# Fitting a nanobody to a DUF736 domain

This site on a DUF736 domain-containing protein mixes nonpolar side chains with acids and lysines, spread over strands and loops. Burying a nonpolar surface is usually favorable, while stripping water from a charge is costly, and a binder has to manage both at once.

Target sequence: MATIGTFTQTDTGFSGDITTLTINAEKVSIVMVDDGTHENAPTHRVYLGKAEIGAGWAKVSTEKREYLSVKIDDPSLPAPLYARLFADEGGRTHSLIWSRTEDRSSNRSAGARPGRRRQG

Starting nanobody (VHH) sequence: QLQLQESGPGLVKPSETLSLTCTVSGGSVRSRISYWGWIRQPPGKGLEWIGHIYASGVTFYNPSLENRVTISVDTSKNQFSLKLSSVTAADTAVYYCARGRFYRYPPHLFEYRGQGTLVTVSS

Predicted complex (target, then binder):
Amino acid sequence: MATIGTFTQTDTGFSGDITTLTINAEKVSIVMVDDGTHENAPTHRVYLGKAEIGAGWAKVSTEKREYLSVKIDDPSLPAPLYARLFADEGGRTHSLIWSRTEDRSSNRSAGARPGRRRQG
Amino acid sequence: QLQLQESGPGLVKPSETLSLTCTVSGGSVRSRISYWGWIRQPPGKGLEWIGHIYASGVTFYNPSLENRVTISVDTSKNQFSLKLSSVTAADTAVYYCARGRFYRYPPHLFEYRGQGTLVTVSS
């Protein structure tokens, strides 16, 4: 597991950075766009500047932890990047967490099955 | 405009079940960025969190009440409800239904509530 980003809440969602070996994206915004009345519909869109680079789905895990399931998919990427946004202790900041074990369909349409086993 | 309205009996006998309904208008109980809950204020005391429920059905209850509390959602009527079993005079309070939303600081804050309804537990 790795923290690949740190975000702060805004009035409309979140703002922060995403950093990996090959990604260095600053001022990434995650913007609430819908109340999410259907499980499969995204609740957020992810932007870098004006470019839409992904989507997010508000979830509550079976362990009763709130998170945003995030998919980043951009033509410059060899494959979609799946991660989860969790509140840090105290709730002021949020960490974007990536895991190589994320092989379940929980992130593929985000609303399909968030409780499927993780990829090893 | 979001509106929350509590309804239910104002008088409940000891040992029976207190049952309240919150009707939501101007919003949807199916919202996945929201959670729906109940708080109460006994006479002369502060607010006490009872519990809340997410659209997914996941519930959180106050540990002091969890063995007596059930919160549920009726999506067809756009309502959510409270059942509190085995009531005593200590459960006399003004009961409020409330909405919180994900991604608000501080976390799990109820940012909107109804006008409240008094429930008296008495013989």

All structures here are computed models, and the binding outcomes drawn from them are predictions, not measurements. Residues are numbered sequentially along each chain, without an antibody numbering scheme. Every edit is in the binder, and each variant is compared with the reference, the best design up to that point.

## 1. I33Y

Does I33Y strengthen the binder's hold on the target?

No, predicted binding gets weaker. In the starting design, Ile33 of the binder's CDR1 loop rests against target Met32, Asp35 and Thr43. The tyrosine variant cannot be placed reliably, so its contacts are unknown. The larger ring may be harder to accommodate.

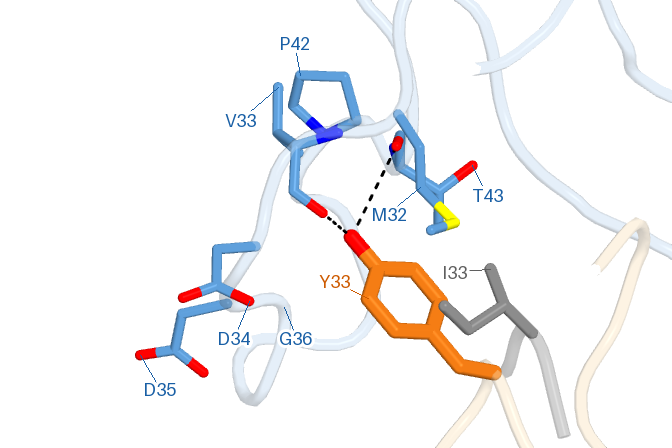
I33Y near target Met32, Asp35 and Thr43, with the old side chain gray, the new one orange and target residues blue. Throughout, dashed lines are the polar contacts of just the one model drawn; the discussion ignores those that don't recur across predictions.

## 2. F60E

If F60E were made, would binding suffer?

No, it is predicted to hold steady. Binder Phe60, in CDR2, lies against target Lys64, and glutamate keeps that contact without forming a salt bridge. Elsewhere, binder Val58 loses touch with target Lys64, and binder Tyr103 with target His44. The ring appears dispensable, but the reference stays unchanged.

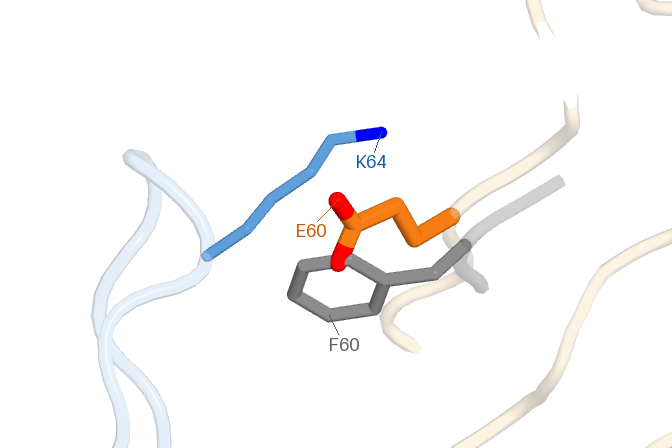
F60E beside target Lys64.

## 3. F102L

If the binder carried F102L, would its binding get stronger?

No, modeled binding stays about the same, and the edit is not kept. Binder Phe102, in CDR3, spans target Ala58, Lys59, Val60 and Glu66, whereas leucine reaches only Glu66. A smaller nonpolar side chain seems sufficient despite covering less.

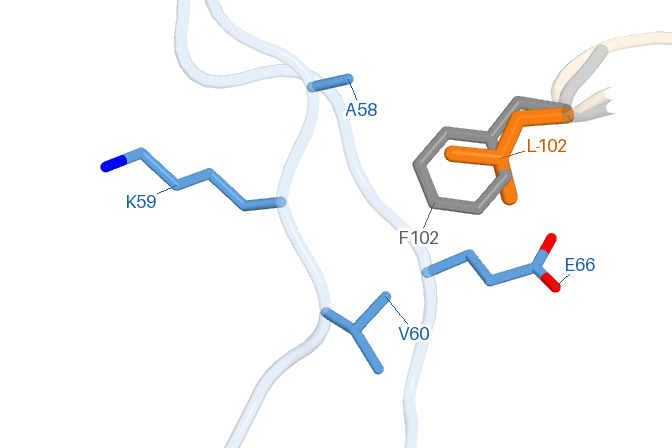
F102L with target Ala58, Lys59, Val60 and Glu66.

## 4. F102R

Could F102R weaken the interaction with the target?

Yes, the prediction is a large loss. Arginine replaces the ring that covers target Ala58, Lys59, Val60 and Glu66, and no dependable arrangement of the complex emerges. A plausible cause is the cost of partly burying a positive charge near target Val60 and Lys59.

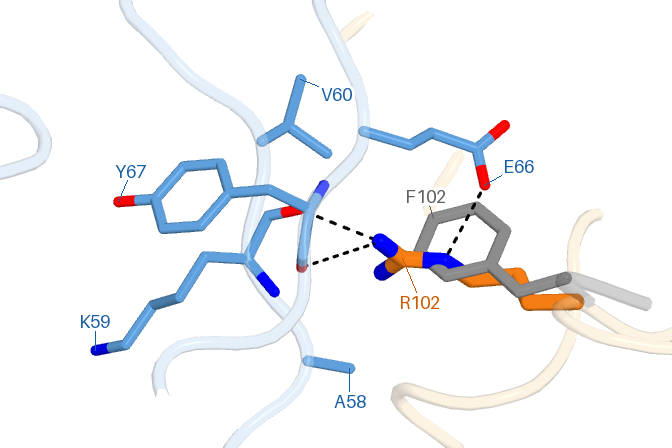
F102R with target Ala58, Lys59, Val60, Glu66 and Tyr67.

## 5. F102K

Does F102K tighten the binder's grip?

No, computed binding gets far weaker. The model is too uncertain to say what replaces phenylalanine's contacts with the target strands. Since leucine is tolerated and both basic residues fare badly, charge is a likelier cause than loss of the ring.

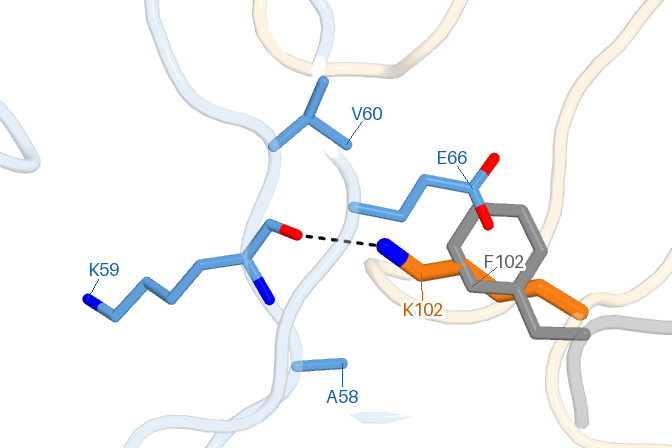
F102K with target Ala58, Lys59, Val60 and Glu66.

## 6. Y103W

If Y103W were made, would binding suffer?

No, predicted binding improves, and this variant becomes the reference. Binder Tyr103, in CDR3, sits among target Phe14, His44, Ala58 and Leu68, with a backbone hydrogen bond to target Gln9. Tryptophan keeps these contacts, gives up tyrosine's hydrogen bond to the backbone of target Tyr67, and adds one from its own backbone to target Glu66. Binder Tyr105 loses contact with target Gly91 and Arg92. The broader indole ring probably fills this largely nonpolar patch better.

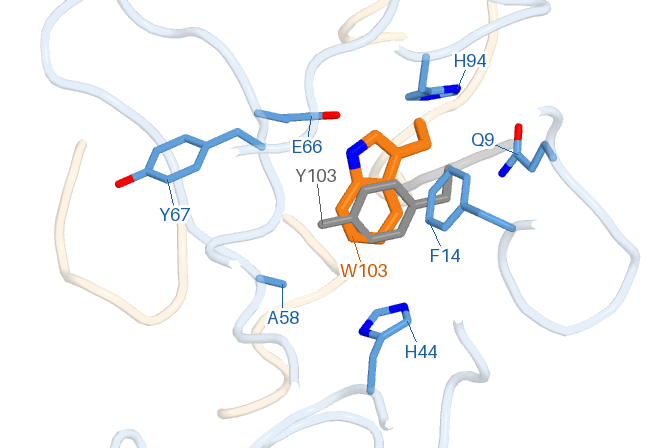
Y103W among target Gln9, Phe14, His44, Ala58, Glu66 and Tyr67.

## 7. F60Y

If the binder carried F60Y, would it bind more strongly?

No, binding is expected to stay about the same. Tyrosine leans on target Lys64 as phenylalanine does, while binder Tyr54 stops packing against target Glu66. The added hydroxyl finds no steady partner, and the edit is not kept.

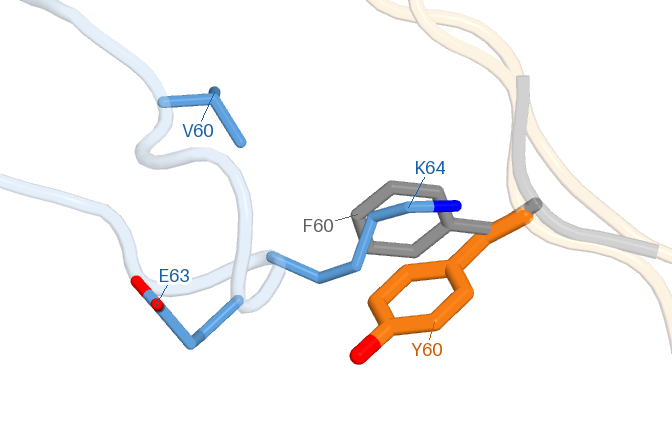
F60Y near target Val60, Glu63 and Lys64.

## 8. F60D

Could F60D weaken the interaction?

Unlikely; it is predicted to strengthen it, and the reference now carries F60D + Y103W. Aspartate retains the contact with target Lys64, while binder Tyr54 loses its hydrogen bond to target Glu66. An acid beside a lysine may be favorable, but no salt bridge appears, and glutamate gives no gain in the starting design. The shorter side chain may matter, though the contacts do not explain the difference.

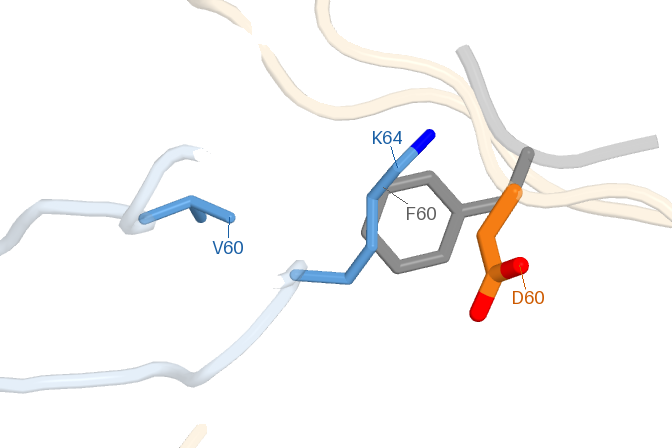
F60D near target Val60 and Lys64.

## 9. Y54H

Does Y54H strengthen the hold on the target?

No, predicted binding stays roughly where it is. In CDR2, histidine takes over tyrosine's contact with target Val60, and binder Tyr35 gains a hydrogen bond to target Glu66. The smaller ring seems an even trade, and the reference keeps tyrosine.

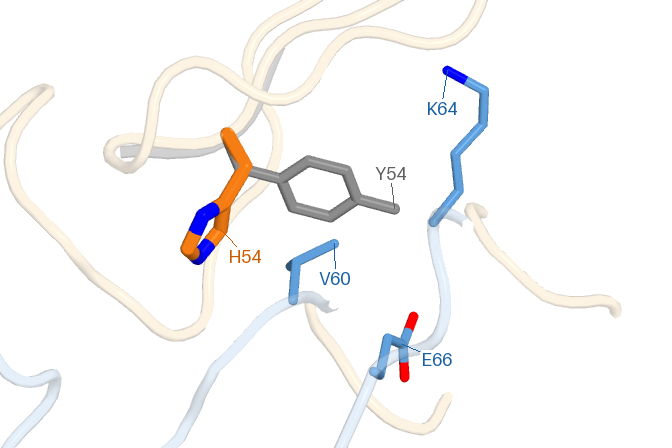
Y54H with target Val60, Lys64 and Glu66.

## 10. A55V

If A55V were made, would binding suffer?

No, it holds steady in the model. Neither alanine nor valine at this CDR2 position makes lasting contact with the target, which probably explains the indifference. Binder Tyr54 regains its hydrogen bond to target Glu66 without evident benefit, and the reference stands.

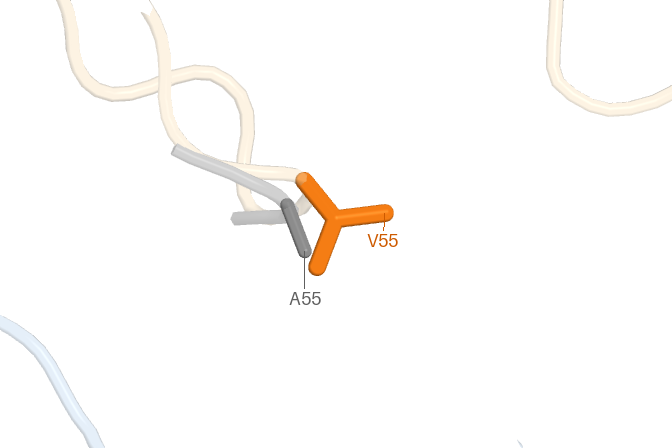
A55V, with the old binder laid onto the new pose and no target residue close enough to draw.

## 11. Y54I + F102K

If the binder carried Y54I + F102K, would its binding get stronger?

No, it is predicted to weaken greatly. Binder position 54 shifts its contact from target Val60 to Glu66. Binder Lys102 forms a salt bridge with that glutamate but loses phenylalanine's contacts with target Ala58 and Lys59. Backbone hydrogen bonds from binder Thr59 and Trp103 also disappear, despite some new packing elsewhere. F102K is the likely culprit, given its effect alone, although Y54I may contribute. A salt bridge need not repay the cost of introducing a charge.

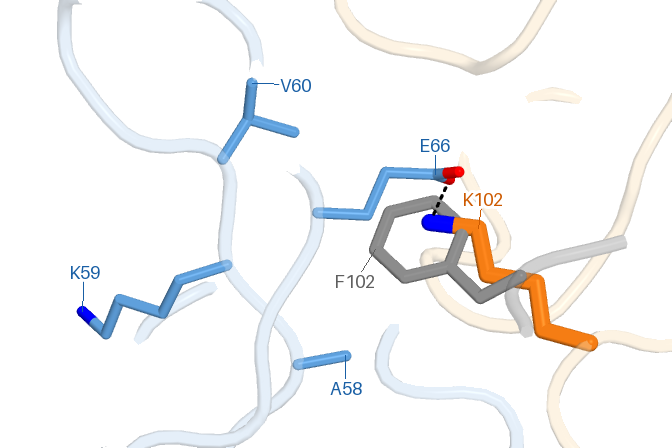
The F102K edit with target Ala58, Lys59, Val60 and Glu66.

## 12. Y54N + T59N

Could Y54N + T59N weaken the interaction?

Yes, modeled binding falls sharply. In CDR2, Asn54 only grazes target Val60, where tyrosine rests against it, while Asn59 preserves threonine's backbone hydrogen bond to target Lys64. Some packing is gained elsewhere, but binder Trp103 loses target His44 and Ala58, and binder Arg32 loses its backbone bond to target Asp35. Uncovering the valine may be costly, though neither edit is tested alone.

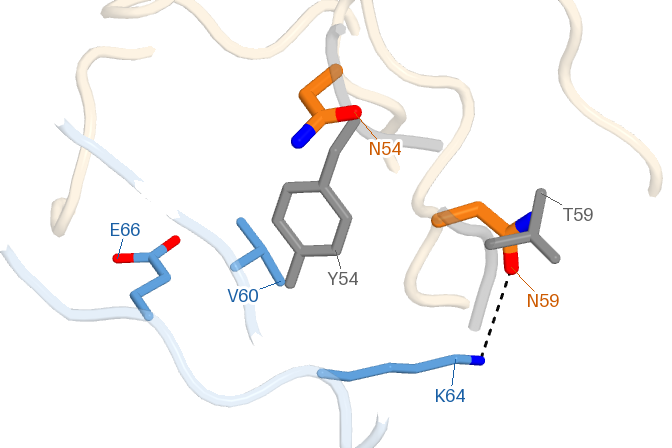
Y54N + T59N with target Val60, Lys64 and Glu66.

## 13. R32M

Does R32M strengthen the binder's hold?

No, computed binding hardly moves, and arginine stays. Binder Arg32, in CDR1, hydrogen-bonds to the backbone of target Gly36, His38 and Ala41. Methionine loses those bonds but keeps the backbone-to-backbone bond with target Asp35 and the packing against Gly36. Arginine's polar tip seems to add little, perhaps because water is an equally good partner.

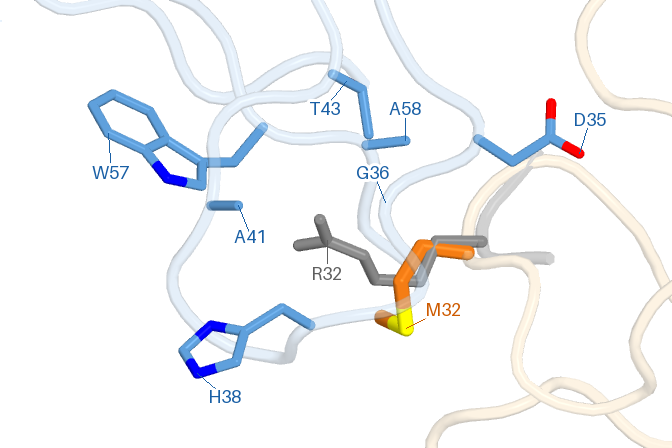
R32M near target Asp35, Gly36, His38 and Ala41.

## 14. T59H + F102M

If T59H + F102M were made, would binding suffer?

No, it is expected to hold steady, and neither edit is kept. Binder His59 retains the backbone hydrogen bond to target Lys64. Binder Met102 keeps target Glu66 but lets go of Ala58 and Lys59. Elsewhere, binder Tyr54 gains a hydrogen bond and binder Arg30 loses one. The result fits the idea that position 102 accepts various nonpolar side chains.

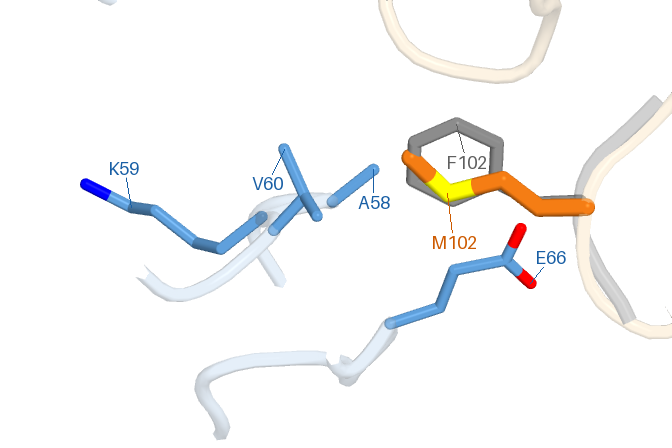
The F102M edit with target Ala58, Lys59, Val60 and Glu66.

## 15. Y54H + W103F

If the binder carried Y54H + W103F, would it bind more strongly?

No, predicted binding weakens instead. Binder His54 still meets target Val60. Binder Phe103 keeps tryptophan's backbone bonds and its contacts with target Phe14 and Leu68, but leaves His44 and Ala58 for Glu66, Tyr67, Leu85 and His94. Because Y54H alone is neutral, W103F is the probable cause. Where the ring sits may matter more than how many residues it touches.

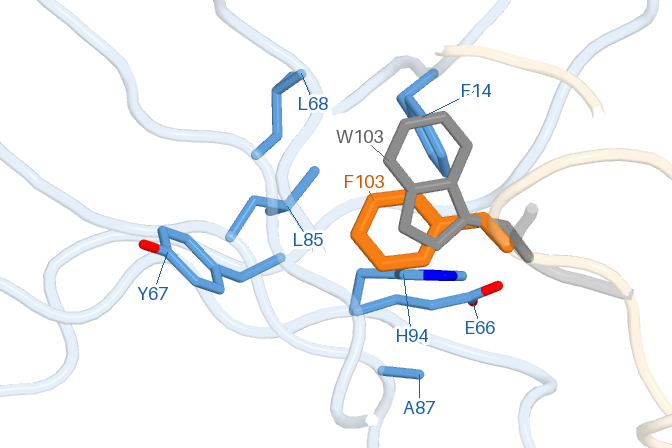
The W103F edit among target Phe14, Glu66, Tyr67, Leu68, Leu85 and His94.

## 16. R30S + I33Y

Could R30S + I33Y weaken the interaction?

Yes, the model predicts weaker binding. In CDR1, Arg30 lies against target Thr37 and hydrogen-bonds to its backbone, whereas serine only brushes that loop. Binder Tyr33 keeps isoleucine's contacts with target Met32 and Asp35 and adds Gly36 and Thr43, hydrogen-bonding to the latter's backbone. However, binder Arg32 loses its backbone bond to target Asp35. The bulky ring may displace the loop, consistent with I33Y alone, while the share due to R30S is unknown.

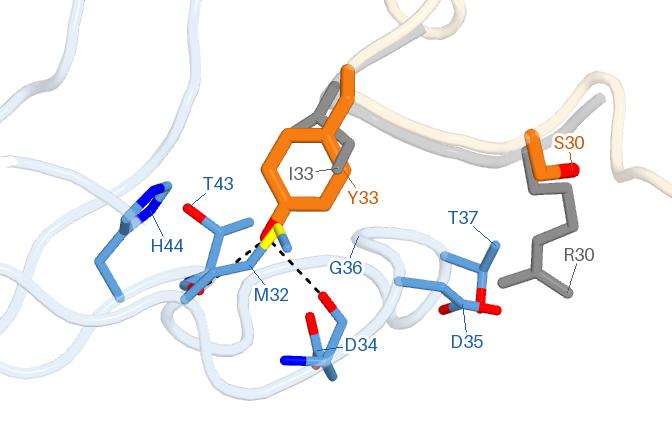
R30S + I33Y near target Met32, Asp35, Gly36, Thr37 and Thr43.

## 17. Y54H + F102L

Does Y54H + F102L strengthen the hold on the target?

Yes, predicted binding strengthens, and both edits join the reference. Binder His54 stays against target Val60, while binder Leu102 keeps target Glu66 and trades Ala58 and Lys59 for Val60. Binder Tyr35 now also touches that valine and hydrogen-bonds to the glutamate, and binder Ile33 regains target Thr43. Each edit alone is neutral, although F102L is tested singly only in the starting design. Together, the smaller side chains may let the binder settle more closely around target Val60.

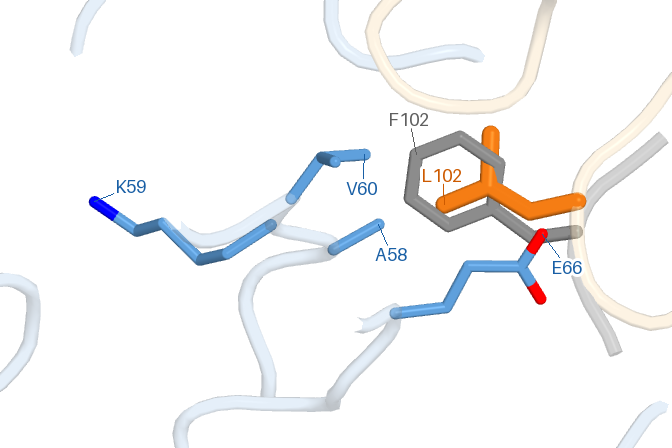
The F102L edit with target Ala58, Lys59, Val60 and Glu66.

## 18. Y105F

If Y105F were made, would binding suffer?

No, modeled binding holds steady, and the reference is unchanged. Binder Tyr105, in CDR3, has no persistent target contact in this reference, and phenylalanine makes none either. Removing the hydroxyl apparently costs little.

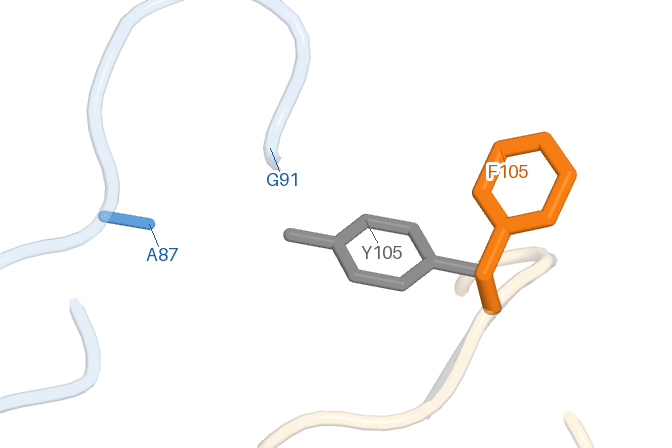
Y105F near target Ala87 and Gly91.

## What the target wants from a binder

The best design overall carries Y54H + F60D + F102L + Y103W. It is predicted to bind far better than the start, with a confidently modeled interface.

Final sequence: QLQLQESGPGLVKPSETLSLTCTVSGGSVRSRISYWGWIRQPPGKGLEWIGHIHASGVTDYNPSLENRVTISVDTSKNQFSLKLSSVTAADTAVYYCARGRLWRYPPHLFEYRGQGTLVTVSS

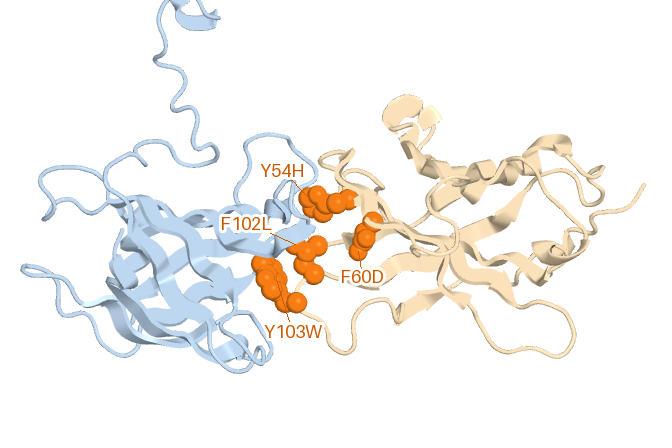
The final complex, with the target pale blue, the binder pale orange and the side chains that differ from the start as orange spheres.

The predictions favor an interface built on CDR3. At binder position 103, tryptophan outranks tyrosine and apparently phenylalanine, lying against target Phe14, His44, Ala58 and Leu68. Position 102 calls for a nonpolar side chain, and leucine does best when paired with binder His54, joining binder Tyr35 and Val58 around target Val60. Aspartate is preferred at binder position 60, beside target Lys64.

In CDR1, the models favor Ile33 against target Met32, along with a backbone bond from binder position 32 to target Asp35. Binder positions 32, 55 and 105 tolerate the replacements tried, and position 59 keeps its backbone bond with different side chains. The predictions argue against a positive charge at 102, tyrosine at 33 and the pairing of asparagines at 54 and 59.